Side-chain replacements in a minibinder against an Imm8 family immunity protein

A tryptophan on a target helix marked one end of the site, next to a largely nonpolar stretch of strands bordered by charged loops. The target was an Imm8 family immunity protein from Wielerella bovis, possibly one domain of it, and the binder was a helical protein of 82 residues.

Target sequence: MLIPELKKISCLDYDLTEFPPEIRDNFCILLILKIGFAGKTNMDTFNVAVCSPKWLANHLEKPQSGRHMIIMQSFDFPELLILIRRILNHCQAETESLAIQKMTRYFAWELEDTSSLCYPYFYF

Starting binder: MKKAELLEKLLRLAALDDYKSREKFIRQAKRVFKFFLWRHASKKEEEELEKFFEDFIKDVSEGDMPEAIEDYEKELEELKKQ

Backbone model:
């Protein structure tokens, strides 16, 4: 069984290790995840949105799918990492292709946009 | 100003070592743009931002990407003065 491993996590807006306290319960950010397999240097890129319920309540005008979104009451980087790693462990599979397929249930795969089966993944 | 905010994020992406490749940059930039529209834009702003992003992607894809990025860094500084 191949287990996906989080190699790198970042956000363009903030340093995740020094997240602003003033928006800790009122945020919506896009993560860039570099995910590979143990003992290998090759990585795939995935995106996932992380949003707080307060932010969603104040900003949603229309129904939205929750696909490729993590919801957390307040930002806590260790808790976020625990959840992501739990998801990755659940995505273990016999092949890399199967593991990636499982991961696309939770995270937007960088090559997903070249497939007609993946339109749209952030919108209705 | 939403245009300046979007451009700033795109330039931060271009500064990352992982995104010096044109193909990887354009792919991730499209994701950043879609998320930005969803998170930040009113209906009125979407048309302006879509035209800006189309021009940005054209400039980055058709020319010398480092030079295009430098030109946009100057544009960002001008936008911040408005």
């Amino acid at each position: 069984m191949l287990i996906p491993e989080l190699k790198k996590i970042s956000c363009l807006d903030y340093d995740l290790t020094e997240f602003p306290p003033e928006i800790r319960d009122n945020f919506c950010i896009l993560l860039i995840l570099k995910i590979g397999f143990a003992g290998k240097t090759n990585m795939d890129t995935f995106n996932v949105a992380v949003c707080s319920p307060k932010w969603l309540a104040n900003h949603l005008e229309k129904p939205q799918s929750g696909r490729h979104m993590i919801i957390m009451q307040s930002f806590d980087f260790p808790e976020l990492l625990i959840l992501i790693r739990r998801i990755l462990n659940h995505c273990q599979a016999e092949t890399e292709s199967l593991a990636i397929q499982k991961m696309t249930r939770y995270f937007a795969w960088e090559l997903e946009d070249t497939s007609s089966l993946c339109y749209p993944y952030f919108y209705f | 100003m939403k245009k300046a905010e979007l451009l700033e994020k795109l330039l931060r992406l271009a500064a990352l070592d992982d995104y010096k490749s044109r193909e990887k940059f354009i792919r991730q930039a499209k994701r950043v743009f879609k998320f930005f529209l969803w998170r930040h834009a009113s209906k009125k702003e979407e048309e302006e931002l879509e035209k800006f992003f189309e021009d940005f992607i054209k400039d980055v894809s058709e020319g010398d990407m480092p030079e295009a990025i430098e030109d946009y860094e100057k544009e960002l500084e001008e936008l911040k003065k408005q």

All structures and binding effects here came from computation rather than experiment. Each mutant was compared with the parent, the best design up to that point. Replacements always refer to the binder.

1. Lys9Glu + Phe35Trp. Lys9, on the first helix, formed a salt bridge with target Asp13, while Phe35, on the second, lay against target Cys28, Ile29 and Leu30. Predicted affinity fell sharply. Trp35 additionally reached target Ala49, Phe122 and Phe124, but Glu9 put two negative charges together. Either repulsion or the larger ring could have contributed.

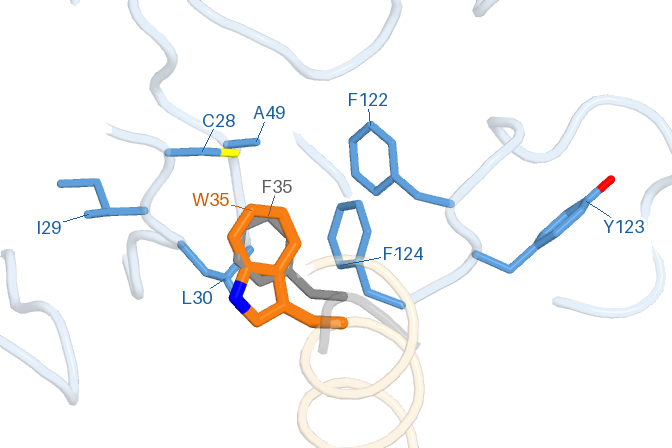
Phe35Trp near target Cys28, Ile29, Leu30 and Phe124, with the old side chain gray, the new one orange and target residues blue. Only one of the repeated predictions is pictured each time, with dashes for its possible hydrogen bonds; some don't hold up in repeat predictions, and the text doesn't count them.

2. Lys9Arg + Gln28Phe. Lys9 paired with target Asp13, and Gln28, on the second helix, touched target Ile32 and hydrogen-bonded to Asn47. The mutant was a far poorer predicted binder. Arg9 kept the salt bridge, whereas Phe28 met target Ile32, Thr45 and Glu110 without the hydrogen bond. Losing that polar partner was a plausible cause, though untested alone.

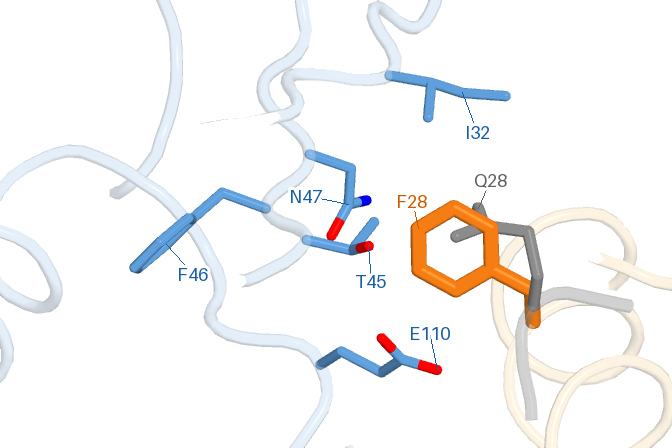
Gln28Phe beside target Ile32, Thr45, Asn47 and Glu110.

3. Tyr19Phe + Phe35Met. Tyr19, in the binder's loop, hydrogen-bonded to target Lys34, and Phe35 covered target Cys28, Ile29 and Leu30. The pair was predicted to diminish binding. Phe19, lacking the hydroxyl, held no lasting contact, and Met35 traded target Ile29 for Ala49. The two effects could not be separated here.

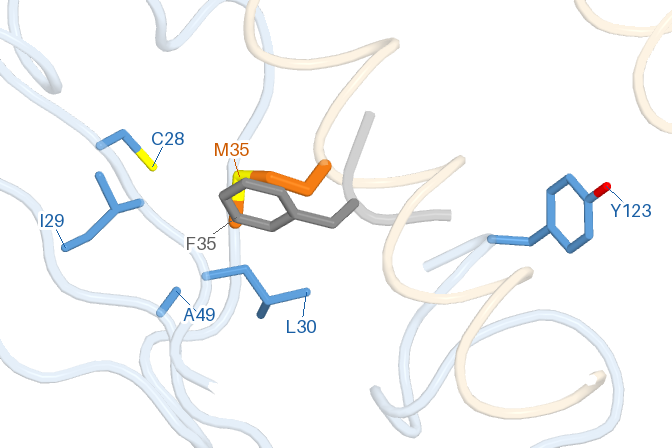
Phe35Met among target Cys28, Ile29, Leu30 and Ala49.

4. Phe35His. This replaced the ring resting on target Cys28, Ile29 and Leu30. Predicted affinity fell. His35 touched target Ile29, Leu30 and Phe124 but left Cys28, and a smaller, polar ring probably suited this nonpolar surface less well.

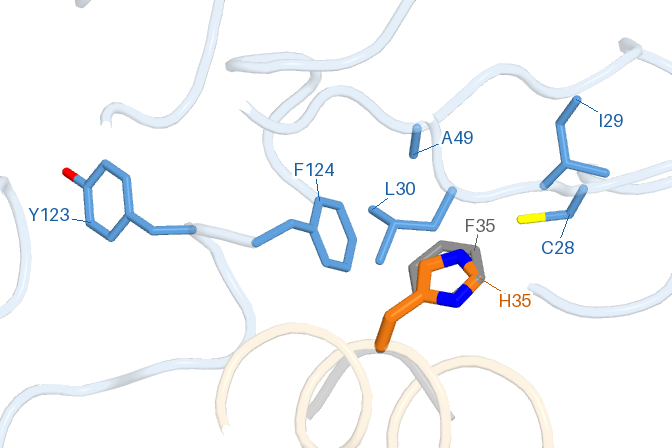
Phe35His with target Cys28, Ile29, Leu30 and Phe124.

5. Tyr19Asp. The tyrosine's partner was target Lys34, through a hydrogen bond. Predicted binding was essentially unchanged. Asp19 only grazed the lysine despite its opposite charge, suggesting that the original bond contributed little.

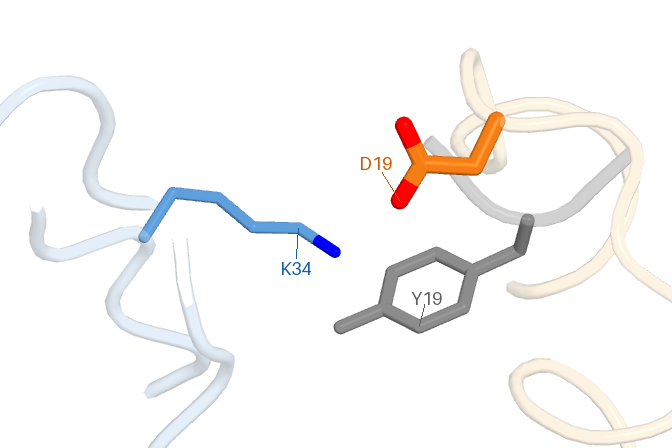
Tyr19Asp near target Lys34, with the old binder overlaid on the new pose.

6. Tyr19His + Arg39Gln. Tyr19 bonded to target Lys34, while Arg39, on the second helix, hydrogen-bonded to the backbone of target Cys28 and leaned on Cys28 and Trp55. Predicted affinity held steady. His19 hardly reached the lysine, and Gln39 kept only the backbone bond, so the lost contacts appeared dispensable.

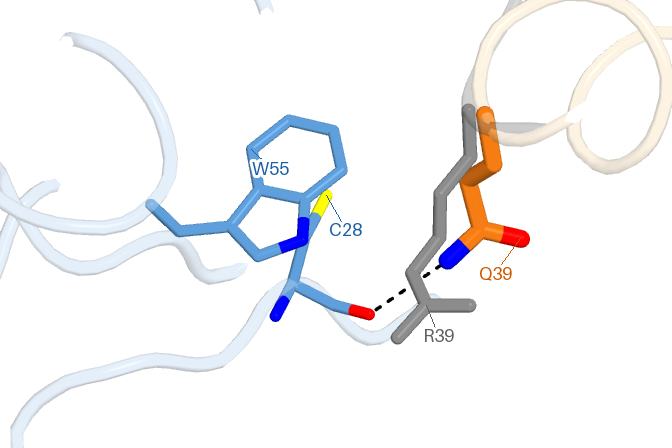
Arg39Gln beside target Cys28 and Trp55.

7. Leu16Arg + Phe35Leu. Leu16, in the loop, brushed target Leu12, and Phe35 sat on target Cys28, Ile29 and Leu30. The combination was predicted to diminish binding greatly. No reliable arrangement of the complex emerged, so contacts could not explain the loss.

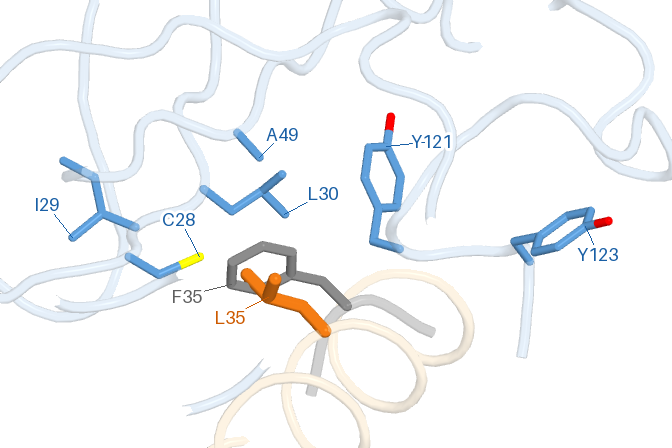
Phe35Leu with target Cys28, Ile29, Leu30 and Ala49.

8. Phe35Met. The ring over target Cys28, Ile29 and Leu30 was the only side chain replaced. This mutant was a poorer predicted binder. Met35 touched target Cys28, Leu30 and Phe124, and elsewhere binder Arg27 gave up its salt bridge to target Glu110 as binder Lys24 gained one. A flexible chain perhaps seated the helix less well than a flat ring, which could also account for mutant 3.

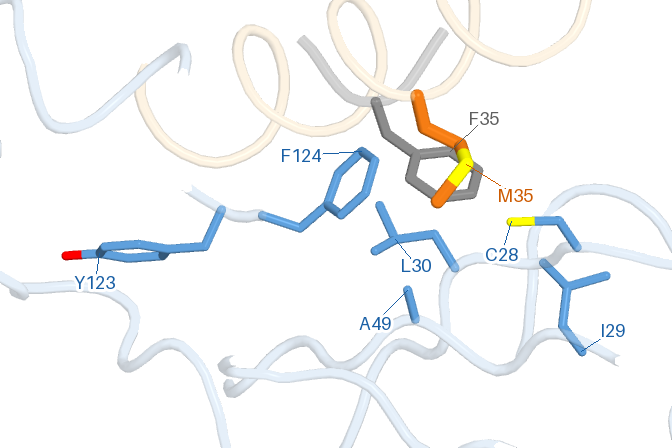
Phe35Met near target Cys28, Ile29, Leu30 and Phe124.

9. Lys9Glu. This reversed the charge of the residue paired with target Asp13. Predicted affinity dropped, though less than in mutant 1. Glu9 stayed close to the aspartate, so repulsion probably contributed, and the comparison suggested that Trp35 had carried a cost of its own.

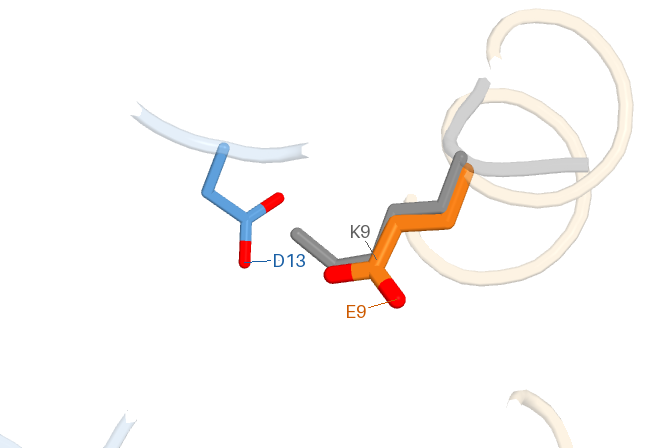
Lys9Glu next to target Asp13.

10. Phe35Tyr. A hydroxyl was added to the ring contacting target Cys28, Ile29 and Leu30. The replacement was predicted to diminish binding. Tyr35 kept those neighbors and hydrogen-bonded to the Cys28 backbone, but binder Arg31 lost its bonds to target Asn47 and Ala108. Accommodating the hydroxyl may have disturbed the fit.

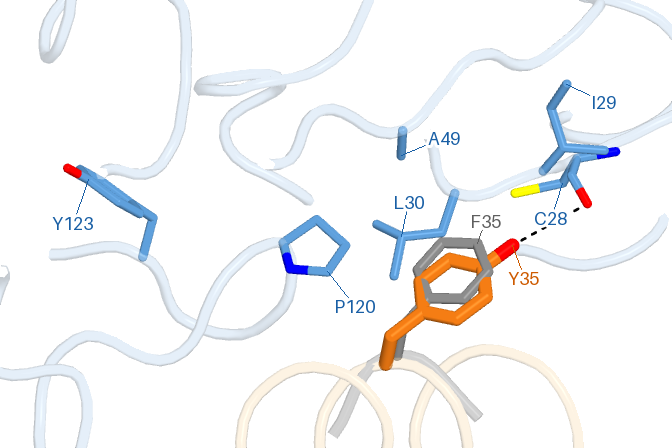
Phe35Tyr against target Cys28, Ile29 and Leu30.

11. Arg12Leu. Arg12, on the first helix, hydrogen-bonded to the backbone of target Leu12. Predicted affinity scarcely moved. The new leucine could not make that bond and made only glancing contact, so the bond was probably minor.

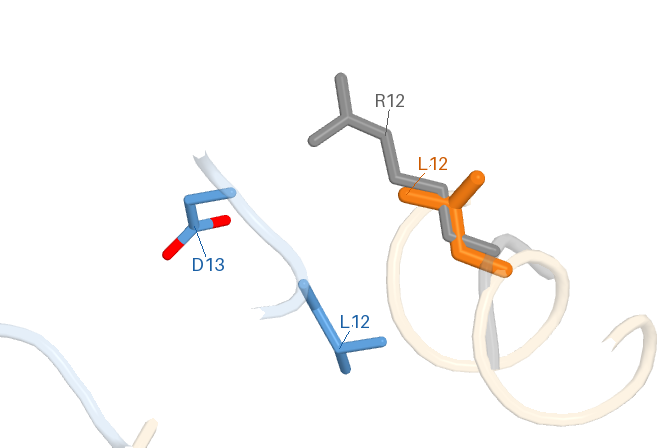
Binder Arg12Leu near target Leu12 and Asp13.

12. Lys9Glu + Arg39Ser. Lys9 bridged to target Asp13, and Arg39 engaged target Cys28 and Trp55. The mutant was about as good a predicted binder as the parent. Glu9 again faced a like charge, and Ser39 retained only the Trp55 contact. The contacts did not explain why the penalty seen in mutant 9 disappeared.

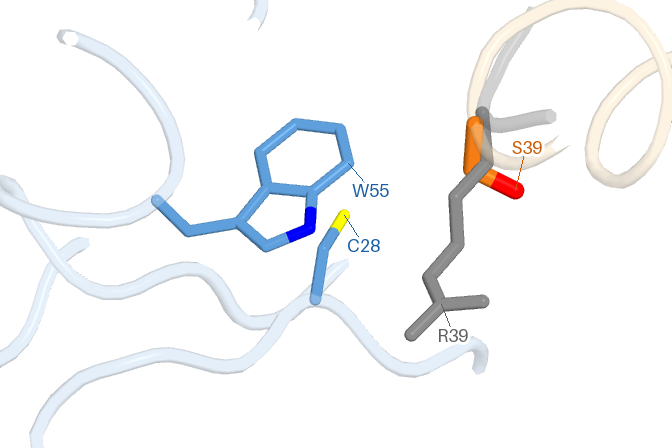
Arg39Ser with target Cys28 and Trp55.

13. Phe35Leu. The phenylalanine on target Cys28, Ile29 and Leu30 gave way to a branched side chain. Predicted affinity fell steeply. Leu35 touched the same residues, but binder Tyr19 and Arg27 lost their bonds to target Lys34 and Glu110. Nonpolar character alone seemed insufficient without the ring's shape, and this replacement could have accounted for mutant 7.

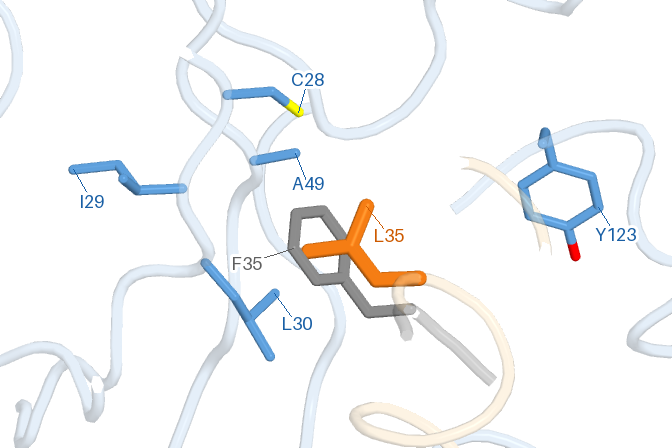
Phe35Leu beside target Cys28, Ile29 and Leu30.

14. Arg27Ile. Arg27, on the second helix, lay along target Glu110 and Leu111 and formed a salt bridge with the glutamate. Predicted binding stayed level. Ile27 still touched Glu110, and the charge pair was apparently worth little, as is common where water can compete.

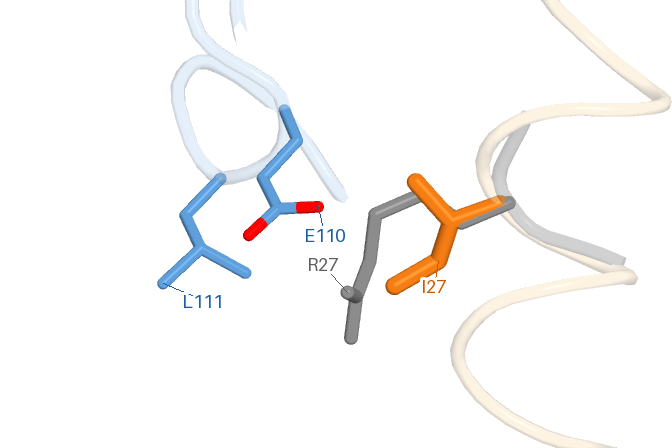
Arg27Ile near target Glu110 and Leu111.

15. Lys9Arg + Arg31Val. Lys9 paired with target Asp13, while Arg31, midway along the second helix, hydrogen-bonded to target Asn47 and the backbone of Ala108 and Trp109. The pair was predicted to boost binding, and both replacements entered the new parent. Arg9 preserved the salt bridge, and Val31 nestled against target Asn47 and Tyr121. A compact side chain may have fitted more cheaply than a long, charged one, but neither replacement was tested alone.

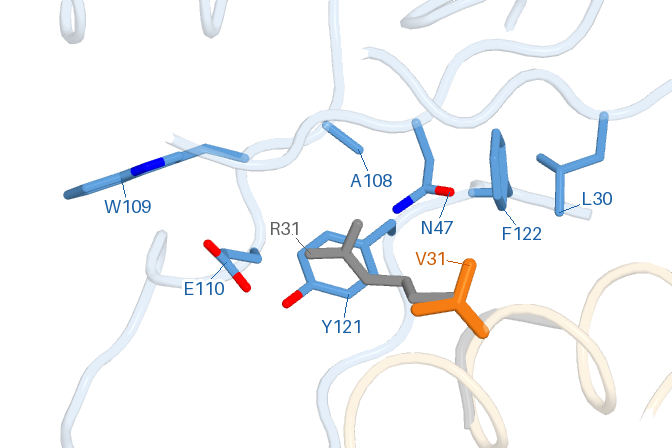
Arg31Val among target Asn47, Ala108, Trp109 and Tyr121.

16. Lys34Asn. In the new parent, this lysine on the binder's second helix had no persistent target partner. Predicted affinity remained much the same. Asn34 touched target Leu117 and hydrogen-bonded to its backbone, a gain perhaps offset by the cost of shedding water.

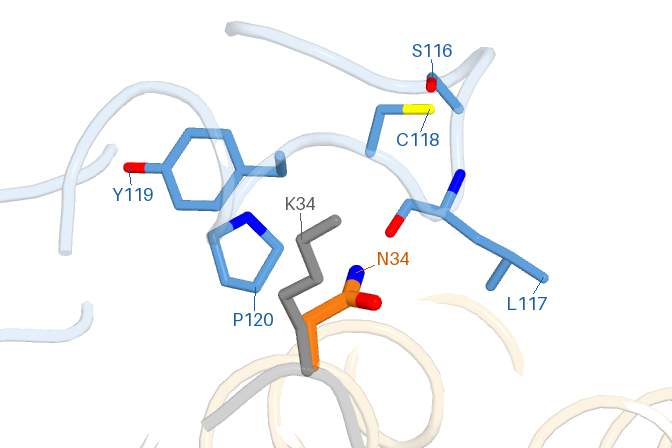
Binder Lys34Asn beside target Leu117, Cys118 and Tyr119.

17. Arg27Ile + Trp38Val. Arg27 bridged to target Glu110, and Trp38, on the second helix, spread over target Cys28, Trp55, Met69 and Phe124. The mutant was a comparable predicted binder. Ile27 stayed on Glu110, while Val38 merely skimmed target Gln64. New contacts from binder Lys30, Lys34 and Phe35 may have compensated for the missing ring.

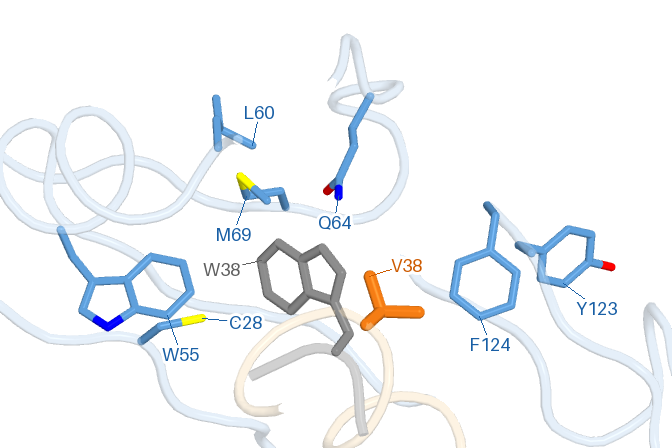
Trp38Val near target Cys28, Trp55, Gln64, Met69 and Phe124.

18. Val31Leu + Lys34Arg. Val31 rested on target Asn47 and Tyr121, and binder Lys34 lacked a regular partner. Predicted affinity declined. Leu31 only brushed target Asn47 and Tyr123, and Arg34 made faint contact with target Tyr119, Tyr123 and Phe124. Loss of the valine's close fit was a possible cause, although the arginine could not be excluded.

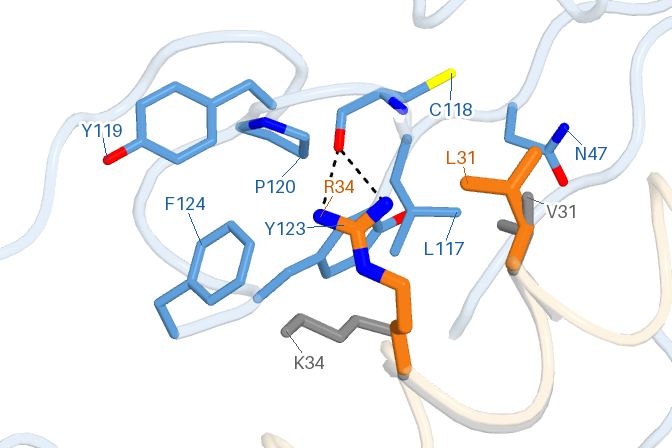
Val31Leu + Lys34Arg with target Asn47, Tyr119, Tyr123 and Phe124.

19. Val32Trp. Val32, on the second helix, touched only target Leu12. Predicted affinity rose, and the replacement was kept. Trp32 spanned target Leu12, Asp13 and Leu30, and binder Arg9 now also pressed against Leu12 and Asp13. The broad ring probably filled space the valine had left open, even though binder Glu5 ended up near the like-charged Asp13.

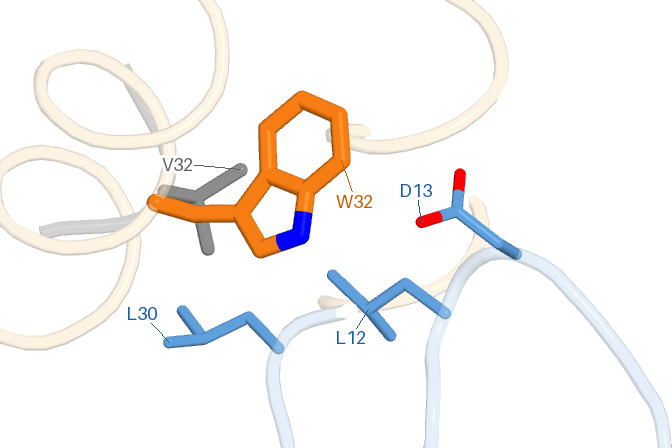
Val32Trp against target Leu12, Asp13 and Leu30.

The best design carried Lys9Arg + Arg31Val + Val32Trp. It was a better predicted binder than the starting sequence, with a confidently modelled interface.

Final binder: MKKAELLERLLRLAALDDYKSREKFIRQAKVWFKFFLWRHASKKEEEELEKFFEDFIKDVSEGDMPEAIEDYEKELEELKKQ

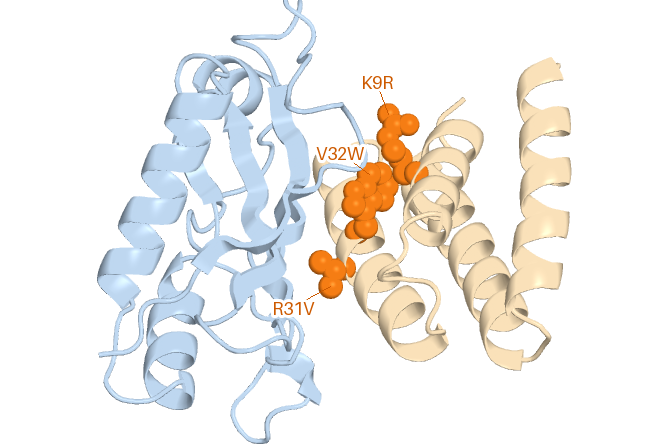
The final complex, with the target pale blue, the binder pale orange and side chains that differ from the start as orange spheres.

The predictions favored an interface centered on the binder's second helix. Position 35 wanted phenylalanine over target Cys28, Ile29 and Leu30, and position 32 benefited from tryptophan reaching target Leu12, Asp13 and Leu30. Compact valine at 31, against target Asn47, and arginine at 9, facing target Asp13, were favored as a pair. Glutamine at 28, bonded to Asn47, seemed worth keeping, on the evidence of one double mutant.

Binder positions 12, 19, 27 and 34 each tolerated a replacement, as did 38 and 39 within double mutants, so extensive contact did not always mean importance. The predictions argued against histidine, methionine, tyrosine and especially leucine at 35, and probably tryptophan there too. They also disfavored Lys9Arg + Gln28Phe, Val31Leu + Lys34Arg and, in most settings tried, a negative charge at position 9 opposite target Asp13.